Mutating a nanobody against an IDEAL domain-containing protein

The target is an IDEAL domain-containing protein from Bacillales, or possibly one domain of it. Its binding site spans a helix bearing acidic and aromatic side chains, nonpolar residues on neighbouring strands, and nearby loops.

Target sequence: MYDYVSVYSDQHYSKKIRTEVIEAFFVETLHFERTSRLKFSKMICGELVTAKGISANQNGNYAFDTLDDVKEINLIEIDIPQASTGQMEDEIEEIVYAIAKEFSWIVDLRE

The binder is a 124-residue nanobody, with three variable loops, CDR1 to CDR3, mounted on a framework.

Starting sequence: DVQLVESGGGLVQPGGSLRLSCAYSGSISGIRQVDWYRQAPGKERELVAGIVTFASTGADSTNYADSVKGRFTISRDSAKNTVYLQMNSLKPEDTAVYYCNALSLRRTGGGSYWGQGTQVTVSS

Computed backbone of the complex, before any changes:
């Protein structure tokens, strides 16, 4: 059982994409609302789905303390609502894999 | 349950080709992503190639590690519940055990599923 899906650049988190590119993709292509810098939300099948962009270190842990100044990211986490349905799961899968395709990134589950 | 069985590994000379197969059992409605990983002795397991089928269009999206781009091709035959990895222009550094991995994001029956692996050896 997993609480969120990770989409990240590579197994060593070595490639980064500029924040403005990620934010434009989420808003303009994926149709998320940007709720704050690198944080996004979208209503899907009556549930709020949230996502965040993260600058992770080489082990996938957060390189943080300056979240408002994060200029590049290599990790996106998408929270999965507990009350998910088959249709909501289909839509979340489409979003996750659209991100992975756009940036040639890897999809994985974290528990 | 989802079960994955890899086949097609073997010994091949540098510059040769192999085609790996990953056959999976059960309904694939919840399995959108199938990846090939490899692990050489003393190395960490690494992603080689992945294929995703989009529910909305039925189209496939593929991705590749930089080290194999242009040499390996991943494909999917949904009628046979099988994913293939065509490996061309093989090099000694491609020697590894190759694993297929299926990912389902579904709450029910979701998770990451692994095969037992198939050995590929590239040696002159």
């Amino acid at each position: 059982m997993y609480d969120y899906v990770s989409v990240y650049s590579d197994q060593h988190y070595s490639k980064k994409i500029r924040t403005e590119v990620i934010e434009a993709f989420f808003v303009e292509t994926l149709h998320f609302e940007r709720t704050s810098r690198l944080k996004f939300s979208k209503m899907i099948c009556g549930e709020l789905v949230t996502a965040k962009g993260i600058s992770a270190n080489q082990n996938g842990n957060y390189a943080f303390d300056t979240l408002d100044d994060v200029k590049e990211i290599n990790l996106i986490e998408i929270d999965i609502p507990q009350a998910s349905t088959g249709q909501m799961e289909d839509e979340i899968e489409e979003i996750v894999y659209a991100i992975a395709k756009e940036f040639s990134w890897i999809v994985d589950l974290r528990e | 349950d989802v079960q994955l069985v890899e086949s097609g590994g073997g010994l091949v000379q540098p510059g040769g080709s192999l085609r790996l197969s990953c056959a999976y059992s059960g309904s694939i409605s919840g399995i959108r992503q199938v990846d090939w990983y490899r692990q050489a002795p003393g190395k960490e397991r690494e992603l080689v190639a992945g294929i995703v089928t989009f529910a909305s269009t039925g189209a496939d999206s593929t991705n590749y590690a930089d080290s194999v781009k242009g040499r390996f091709t991943i494909s999917r035959d949904s009628a046979k519940n099988t994913v293939y990895l065509q490996m061309n222009s093989l090099k000694p550094e491609d020697t590894a055990v190759y694993y297929c991995n299926a990912l389902s994001l579904r709450r029910t029956g979701g998770g990451s599923y692994w095969g037992q692996g198939t050995q590929v050896t590239v040696s002159s």

Numbering is sequential along each chain and follows no antibody scheme. All structures and binding outcomes here are computed predictions, untested by experiment. Each trial mutates the parent sequence, meaning the best design so far.

1. The first trial combines p.Arg32Tyr, p.Ala55Trp and p.Ser56Lys. In CDR1, Arg32 forms salt bridges with target Asp90 and Glu93, while CDR2 residues Ala55 and Ser56 hydrogen-bond to target Glu94. With these mutations, the binder is predicted to bind far less avidly, and the parent sequence stays. The variant cannot be placed reliably on the target. Lost charge pairing or added bulk could be responsible, but no single mutation can be blamed.

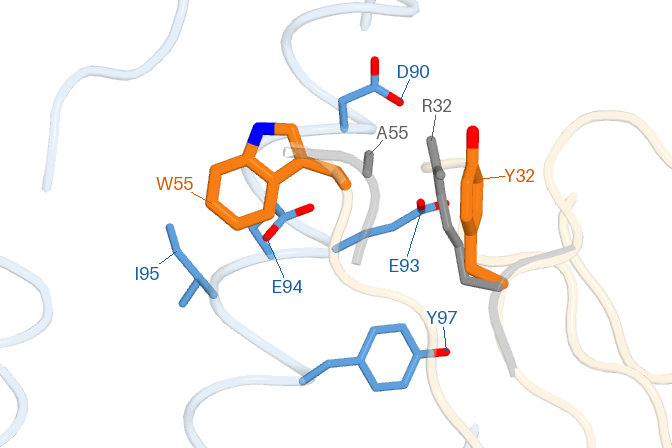
Mutations p.Arg32Tyr and p.Ala55Trp are overlaid on the parent's pose, with old side chains gray, new ones orange, and target residues including Asp90, Glu93 and Glu94 blue. Each close-up shows one of several predicted models, with close polar atoms joined by dashes; the text follows the consensus of the predictions, so the two can differ.

2. Mutation p.Gly110Ile changes a CDR3 glycine that has no consistent contact with the target. Basically, it pushes predicted binding upward, and it joins the parent sequence. The new isoleucine rests against target Leu109, probably burying some nonpolar surface that glycine leaves exposed.

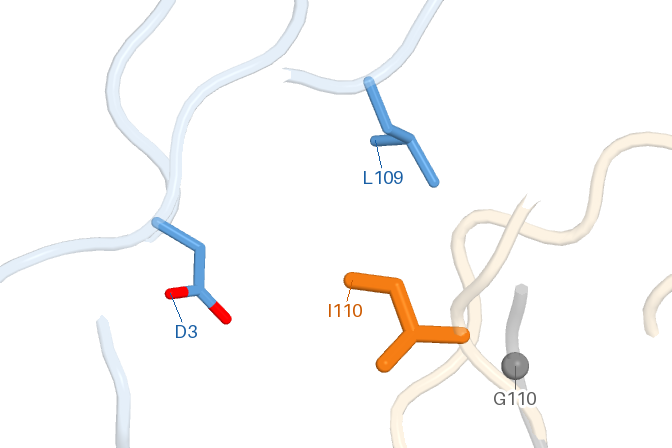
Mutation p.Gly110Ile is shown with target Asp3 and Leu109.

3. Mutation p.Phe54Trp enlarges a CDR2 ring that lies against target Tyr97 and Lys101. The predicted outcome is a less stable complex, so it is not kept. Tryptophan touches target Glu94, Tyr97 and Ala98 but leaves Lys101. Elsewhere, binder Arg32 gains a salt bridge to target Asp90, and binder Leu105 loses contact with target Tyr97. The larger ring may shift how the other loops sit on the helix.

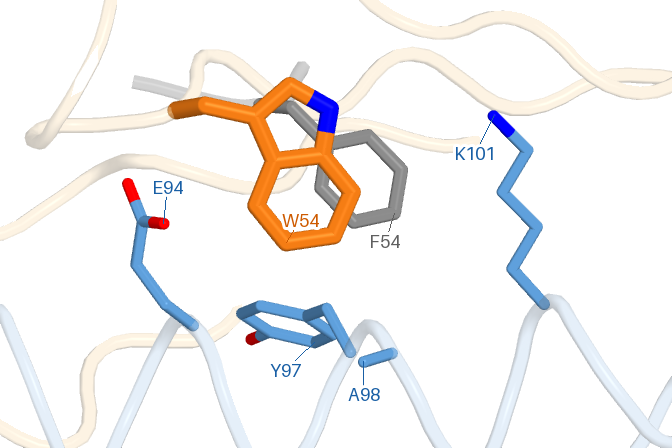
Mutation p.Phe54Trp is shown with target Glu94, Tyr97, Ala98 and Lys101.

4. Mutation p.Leu105Val shortens a CDR3 side chain nestled among target Val5, Glu93, Val96, Tyr97 and Leu109. Modelled against the target, the variant shows a large loss in affinity and is dropped. Its binding geometry is uncertain. Valine branches right next to the backbone and likely cannot reach as far into this mostly nonpolar pocket.

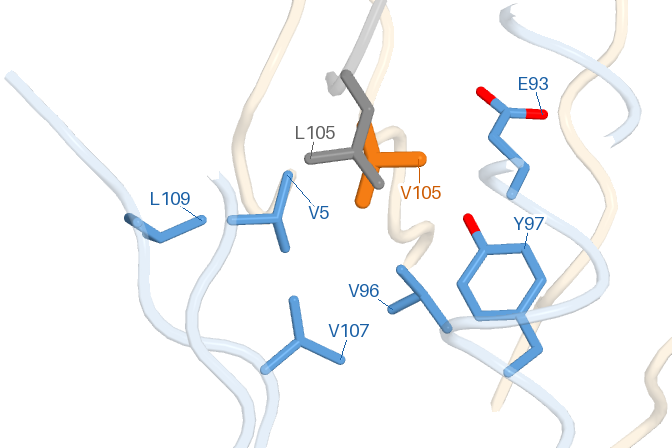
Mutation p.Leu105Val is shown with target Val5, Glu93, Val96, Tyr97 and Leu109.

5. This trial combines p.Val52Phe, p.Leu105Ile and p.Gly111Thr. Binder Val52 leans on target Tyr97, binder Leu105 occupies its pocket, and binder Gly111 grazes target Leu109. Swapping these in is expected to leave a far weaker binder, so the parent sequence stands. No dependable arrangement emerges. Isoleucine shares valine's early branching, which may fit the pocket poorly, but the other mutations could equally explain the loss.

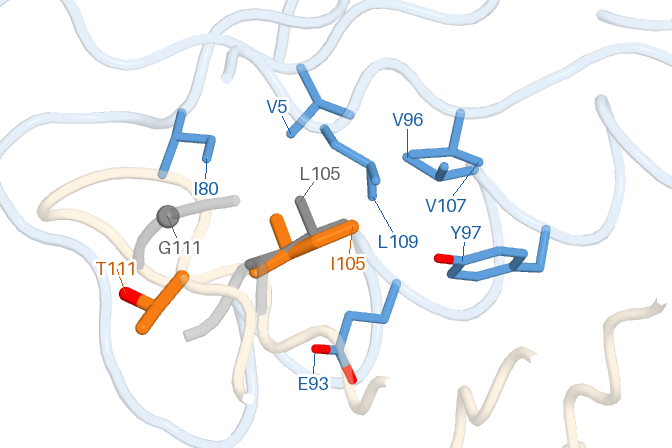
Mutations p.Leu105Ile and p.Gly111Thr are shown with target Val5, Val96, Tyr97 and Leu109.

6. This trial combines p.Ala55Val, p.Arg107Ser and the reversion p.Ile110Gly. Binder Ala55 hydrogen-bonds through its backbone to target Glu94, and binder Ile110 touches target Leu109. CDR3 Arg107 hydrogen-bonds to the target backbone at Ile80 and Pro81, touches target Gln82, and uses its own backbone to bond to target Glu89. These mutations put predicted binding far below that of the parent sequence, which is retained. Valine touches target Glu94, serine bonds only to target Glu89, and glycine makes no lasting contact. The combined loss of CDR3 contacts is a plausible cause.

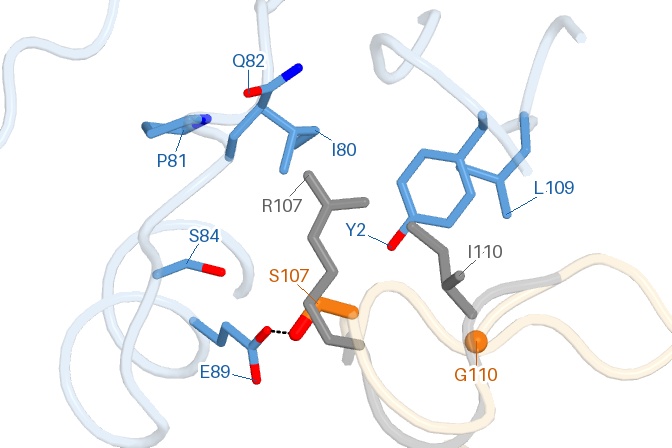
Mutations p.Arg107Ser and p.Ile110Gly are shown with target Ile80, Pro81, Gln82, Glu89 and Leu109.

7. Mutation p.Arg106His replaces a CDR3 arginine that forms salt bridges with target Glu89, Asp90 and Glu93 and hydrogen-bonds to the backbone of target Gly86. With histidine, the binder is predicted to bind far less avidly, and arginine stays. The new contacts cannot be assigned with confidence. Histidine is shorter and mostly uncharged at neutral pH, so it probably cannot span or offset the acidic cluster.

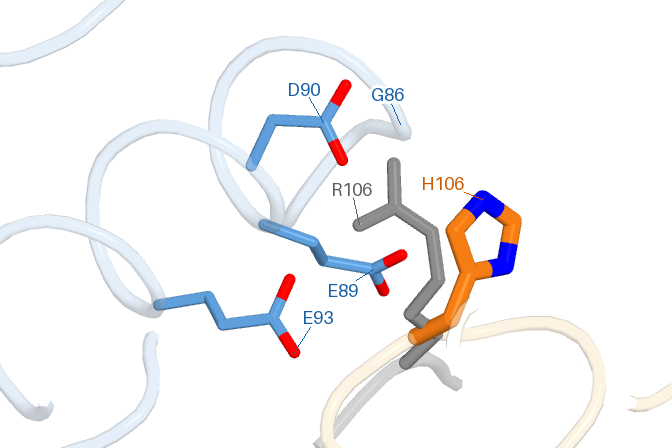
Mutation p.Arg106His is shown with target Gly86, Glu89, Asp90 and Glu93.

8. This trial combines p.Gly30Arg, p.Phe54Asp and p.Ala55Ile. CDR1 Gly30 brushes target Glu93, binder Phe54 lies against target Tyr97 and Lys101, and the backbone of binder Ala55 bonds to target Glu94. Basically, the set pushes predicted binding sharply downward and is discarded. The model settles on no trustworthy placement. Aspartate may be repelled by the acidic helix, although its effect is not isolated.

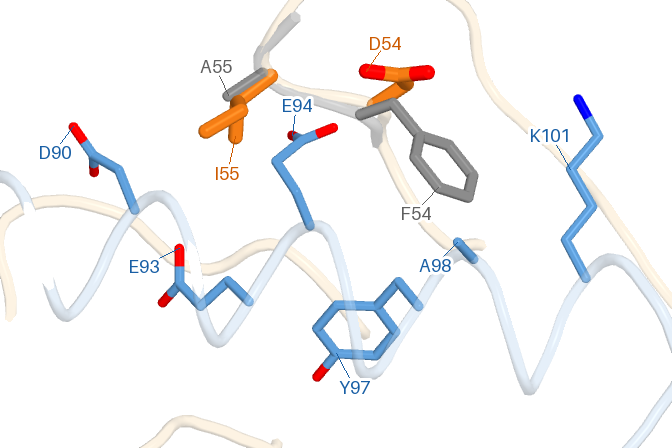
Mutations p.Phe54Asp and p.Ala55Ile are overlaid on the parent's pose beside target Glu94, Tyr97, Ala98 and Lys101.

9. Mutation p.Arg106Tyr puts an aromatic ring where arginine pairs with target Glu89, Asp90 and Glu93. The computed outcome is a strongly destabilized complex, and the parent sequence is unchanged. Where the variant would sit is unclear. Tyrosine can donate a hydrogen bond, but that seems a poor substitute for a positive charge among carboxylates.

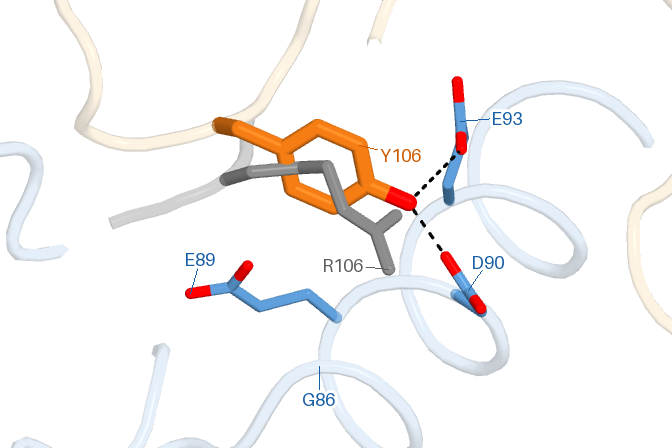
Mutation p.Arg106Tyr is shown with target Gly86, Glu89, Asp90 and Glu93.

10. Mutation p.Val52Leu lengthens the CDR2 valine that leans on target Tyr97. Assessed against the target, the variant shows a large loss in predicted affinity and is set aside. There are no reliable contacts to explain this. Space may be tight here, which would also fit the phenylalanine variant in trial 5.

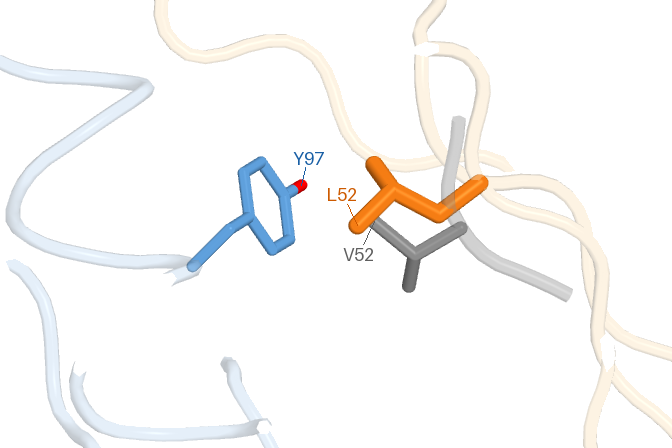
Mutation p.Val52Leu is shown with target Tyr97.

11. Mutation p.Arg106Lys exchanges one positive residue for another where the binder meets target Gly86, Glu89, Asp90 and Glu93. Swapping in lysine is predicted to leave a far weaker binder, so arginine remains. Lysine keeps the salt bridges to target Asp90 and Glu93 but loses Glu89 and the Gly86 backbone. Charge alone appears insufficient, perhaps because arginine's broad guanidinium group can engage more partners at once.

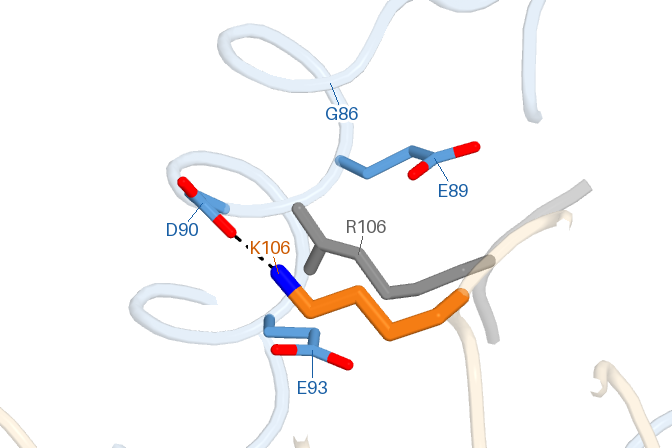
Mutation p.Arg106Lys is shown with target Gly86, Glu89, Asp90 and Glu93.

12. This trial combines p.Gly30Ser, p.Arg32Met and p.Phe54Gly. Binder Gly30 brushes target Glu93, binder Arg32 pairs with that glutamate and touches target Tyr97, and binder Phe54 lies against target Tyr97 and Lys101. With these on the binder, predicted binding is up, and all three enter the parent sequence. Methionine lies along target Glu93, Val96 and Tyr97, while serine and glycine only skim the helix. Binder Gln33 moves from target Tyr97 to Val107, binder Val52 also leaves Tyr97, and framework Leu47 gains packing and a backbone hydrogen bond with target Gln11. The nanobody seems to reseat itself, and the credit belongs to the set as a whole.

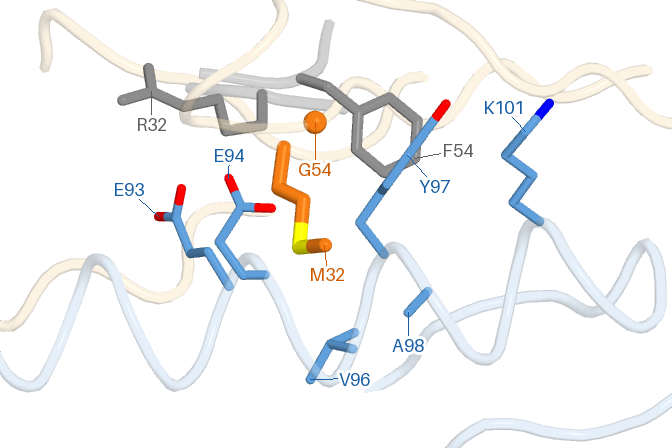
Mutations p.Arg32Met and p.Phe54Gly are shown with target Glu93, Glu94, Val96, Tyr97 and Lys101.

13. Mutation p.Leu103Tyr alters a CDR3 leucine resting on the target strand at Val107, Asp108 and Leu109. With tyrosine, the binder is expected to bind far less avidly, and leucine is kept. No well-defined complex results. The long, rigid side chain may not fit against the strand.

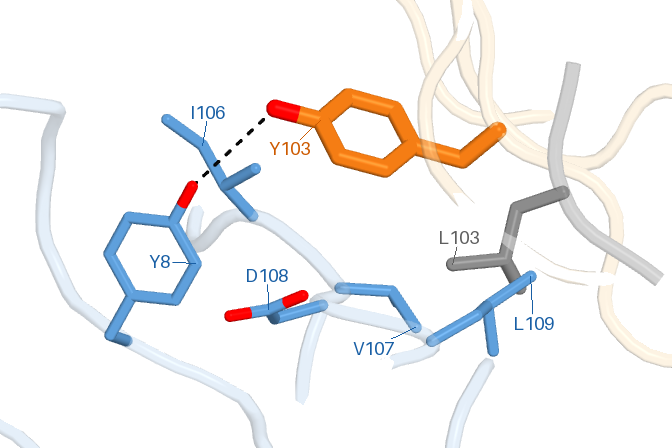
Mutation p.Leu103Tyr is shown with target Tyr8, Ile106, Val107, Asp108 and Leu109.

14. Mutation p.Leu103His places a smaller, polar ring at the same contact with target Val107, Asp108 and Leu109. Basically, it pushes predicted binding steeply downward and is not adopted. The placement is again uncertain. Taken together, the two substitutions suggest that this spot prefers a flexible aliphatic side chain to a ring bearing polar atoms.

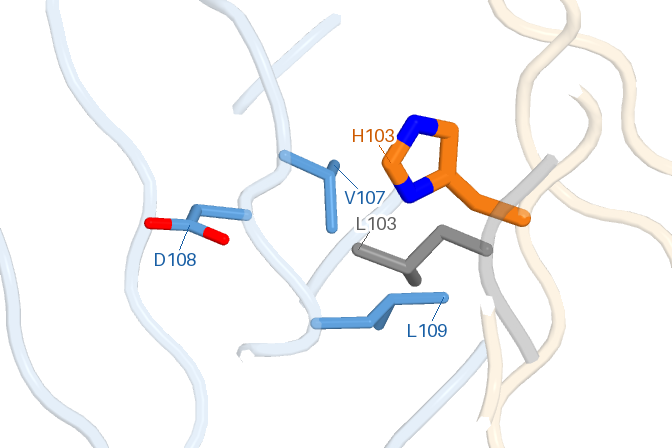
Mutation p.Leu103His is shown with target Val107, Asp108 and Leu109.

15. This trial combines p.Gly54Met, p.Arg106Asn and p.Gly111Ile. Binder Gly54 skims target Glu94 and Tyr97, binder Arg106 engages the acidic cluster, and binder Gly111 grazes target Leu109. The predicted outcome is a much less stable complex, so the parent sequence holds. The new contacts are unresolved. Removing arginine could suffice, given the earlier trials, though replacing either glycine may add crowding.

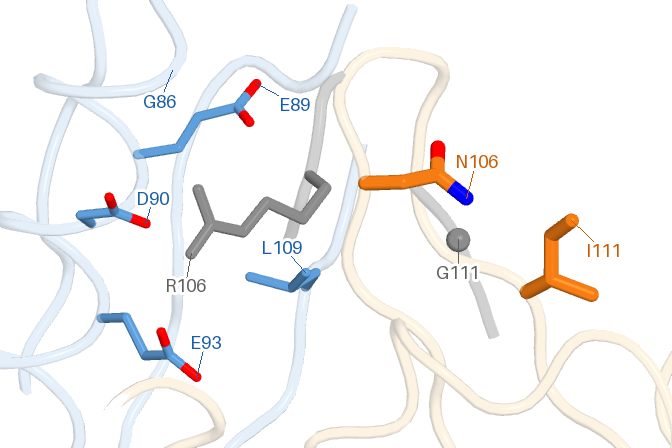
Mutations p.Arg106Asn and p.Gly111Ile are shown with target Glu89, Asp90, Glu93 and Leu109.

16. Mutation p.Asp35Val replaces a CDR1 aspartate in marginal contact with target Ile106. Modelled against the target, the variant shows a gain in affinity and becomes the parent sequence. Valine itself makes no persistent target contact. Framework Ser61 gains a hydrogen bond to the backbone of target Ala100, while binder Ile110 leaves target Leu109. These contacts do not clearly explain the gain, but removing a charge beside a nonpolar strand may lower the cost of shedding water.

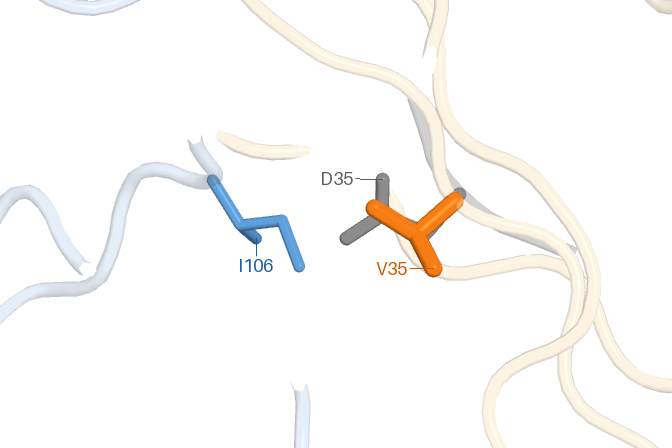
Mutation p.Asp35Val is shown with target Ile106.

17. Mutation p.Gln33Lys changes the CDR1 glutamine that touches target Val107 and hydrogen-bonds to its backbone. Swapping in lysine is predicted to leave a far weaker binder, so glutamine stays. The variant has no convincing bound position. An amide can both donate and accept hydrogen bonds, whereas lysine only donates and may bury an unpaired charge here.

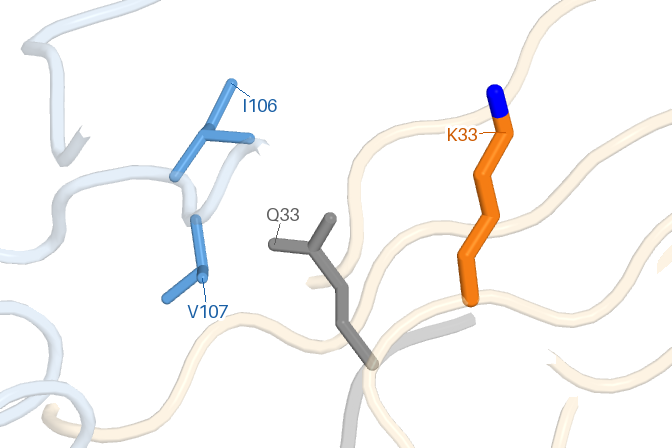
Mutation p.Gln33Lys is shown with target Ile106 and Val107.

18. Mutation p.Leu105Phe enlarges the side chain that sits among target Val5, Glu93, Val96 and Leu109. With phenylalanine on the binder, predicted binding is about level with the parent sequence, which is retained. The ring keeps those neighbours and adds target Tyr2, Glu89 and Ile92. Binder Asn63 and Arg107 gain hydrogen bonds to the target backbone at Ser9 and Tyr2, respectively. However, binder Arg106 loses packing against target Glu89 and Asp90, and binder Ile110 loses it against target Tyr2. The gains and losses seem to cancel.

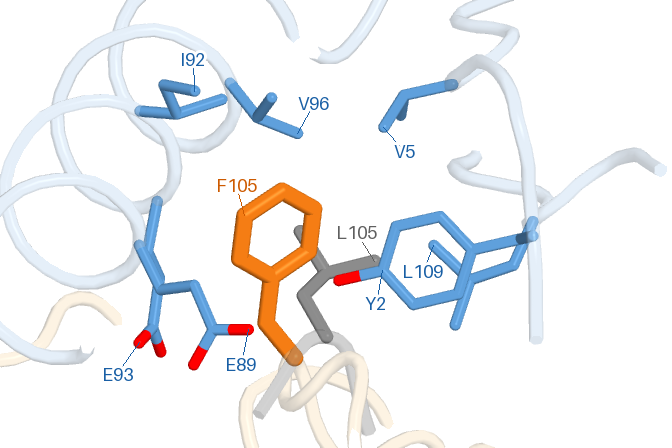
Mutation p.Leu105Phe is shown with target Tyr2, Val5, Ile92, Val96 and Leu109.

19. Mutation p.Arg106Pro replaces the arginine that now lies against target Glu89 and forms salt bridges with target Asp90 and Glu93. With proline, the binder is predicted to bind far less avidly, and the mutation is dropped. Proline touches target Leu109 instead. Binder Leu105 trades target Leu109 for Ile92, binder Met32 gains target Val107, and binder Ile110 loses target Tyr2. The missing salt bridges, perhaps with a reshaped loop, are the likely cause.

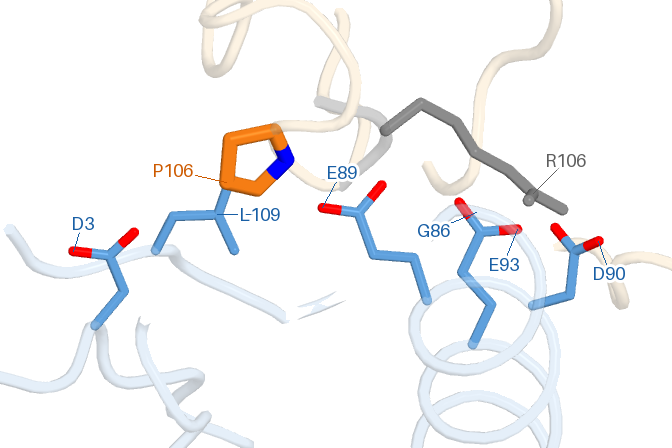
Mutation p.Arg106Pro is shown with target Glu89, Asp90, Glu93 and Leu109.

The best design overall comes from trial 16 and carries p.Gly30Ser, p.Arg32Met, p.Asp35Val, p.Phe54Gly and p.Gly110Ile. It is predicted to bind far better than the starting design, and its interface is modelled with confidence.

Final sequence: DVQLVESGGGLVQPGGSLRLSCAYSGSISSIMQVVWYRQAPGKERELVAGIVTGASTGADSTNYADSVKGRFTISRDSAKNTVYLQMNSLKPEDTAVYYCNALSLRRTGIGSYWGQGTQVTVSS

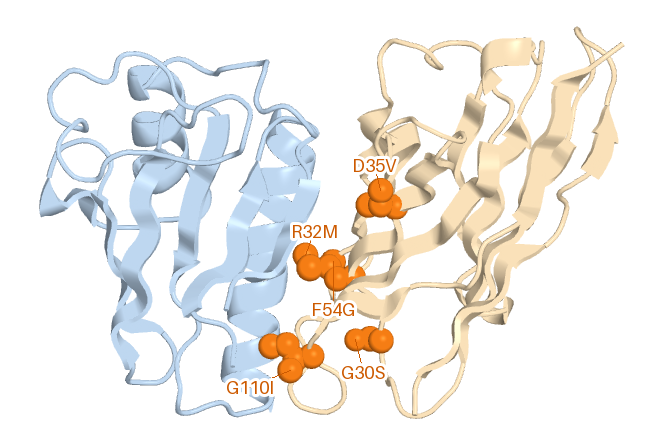
The final complex shows the target in pale blue and the binder in pale orange, with side chains that differ from the start as orange spheres.

Against this target, the predictions favor a CDR3 that serves both the acidic helix and the nonpolar surface beside it. Binder position 106 calls for arginine facing target Asp90 and Glu93, and even lysine falls far short. Position 103 favors leucine against the target strand. Position 105 accepts leucine or phenylalanine in the pocket around target Val5, Val96 and Leu109. Isoleucine is preferred to glycine at position 110 and ends up against target Tyr2.

In CDR1, the predictions favor glutamine at position 33 to bond with the backbone of target Val107, and valine over aspartate at 35. Binder Ser30, Met32 and Gly54 are supported only as a group. In CDR2, position 52 favors a compact valine, which finally rests on target Ala100. Binder Ala55 and Ser56 hydrogen-bond to target Glu94, and binder Arg107 to target Ser84 and Glu89, though none of the three is tested alone.

The predictions argue against replacing binder Arg106, shortening position 105, enlarging 52, or placing tyrosine or histidine at 103, lysine at 33 or tryptophan at 54. Even conservative mutations at closely fitted positions can be costly, whereas both single mutations that improve predicted binding fall where the old residue makes little or no contact with the target.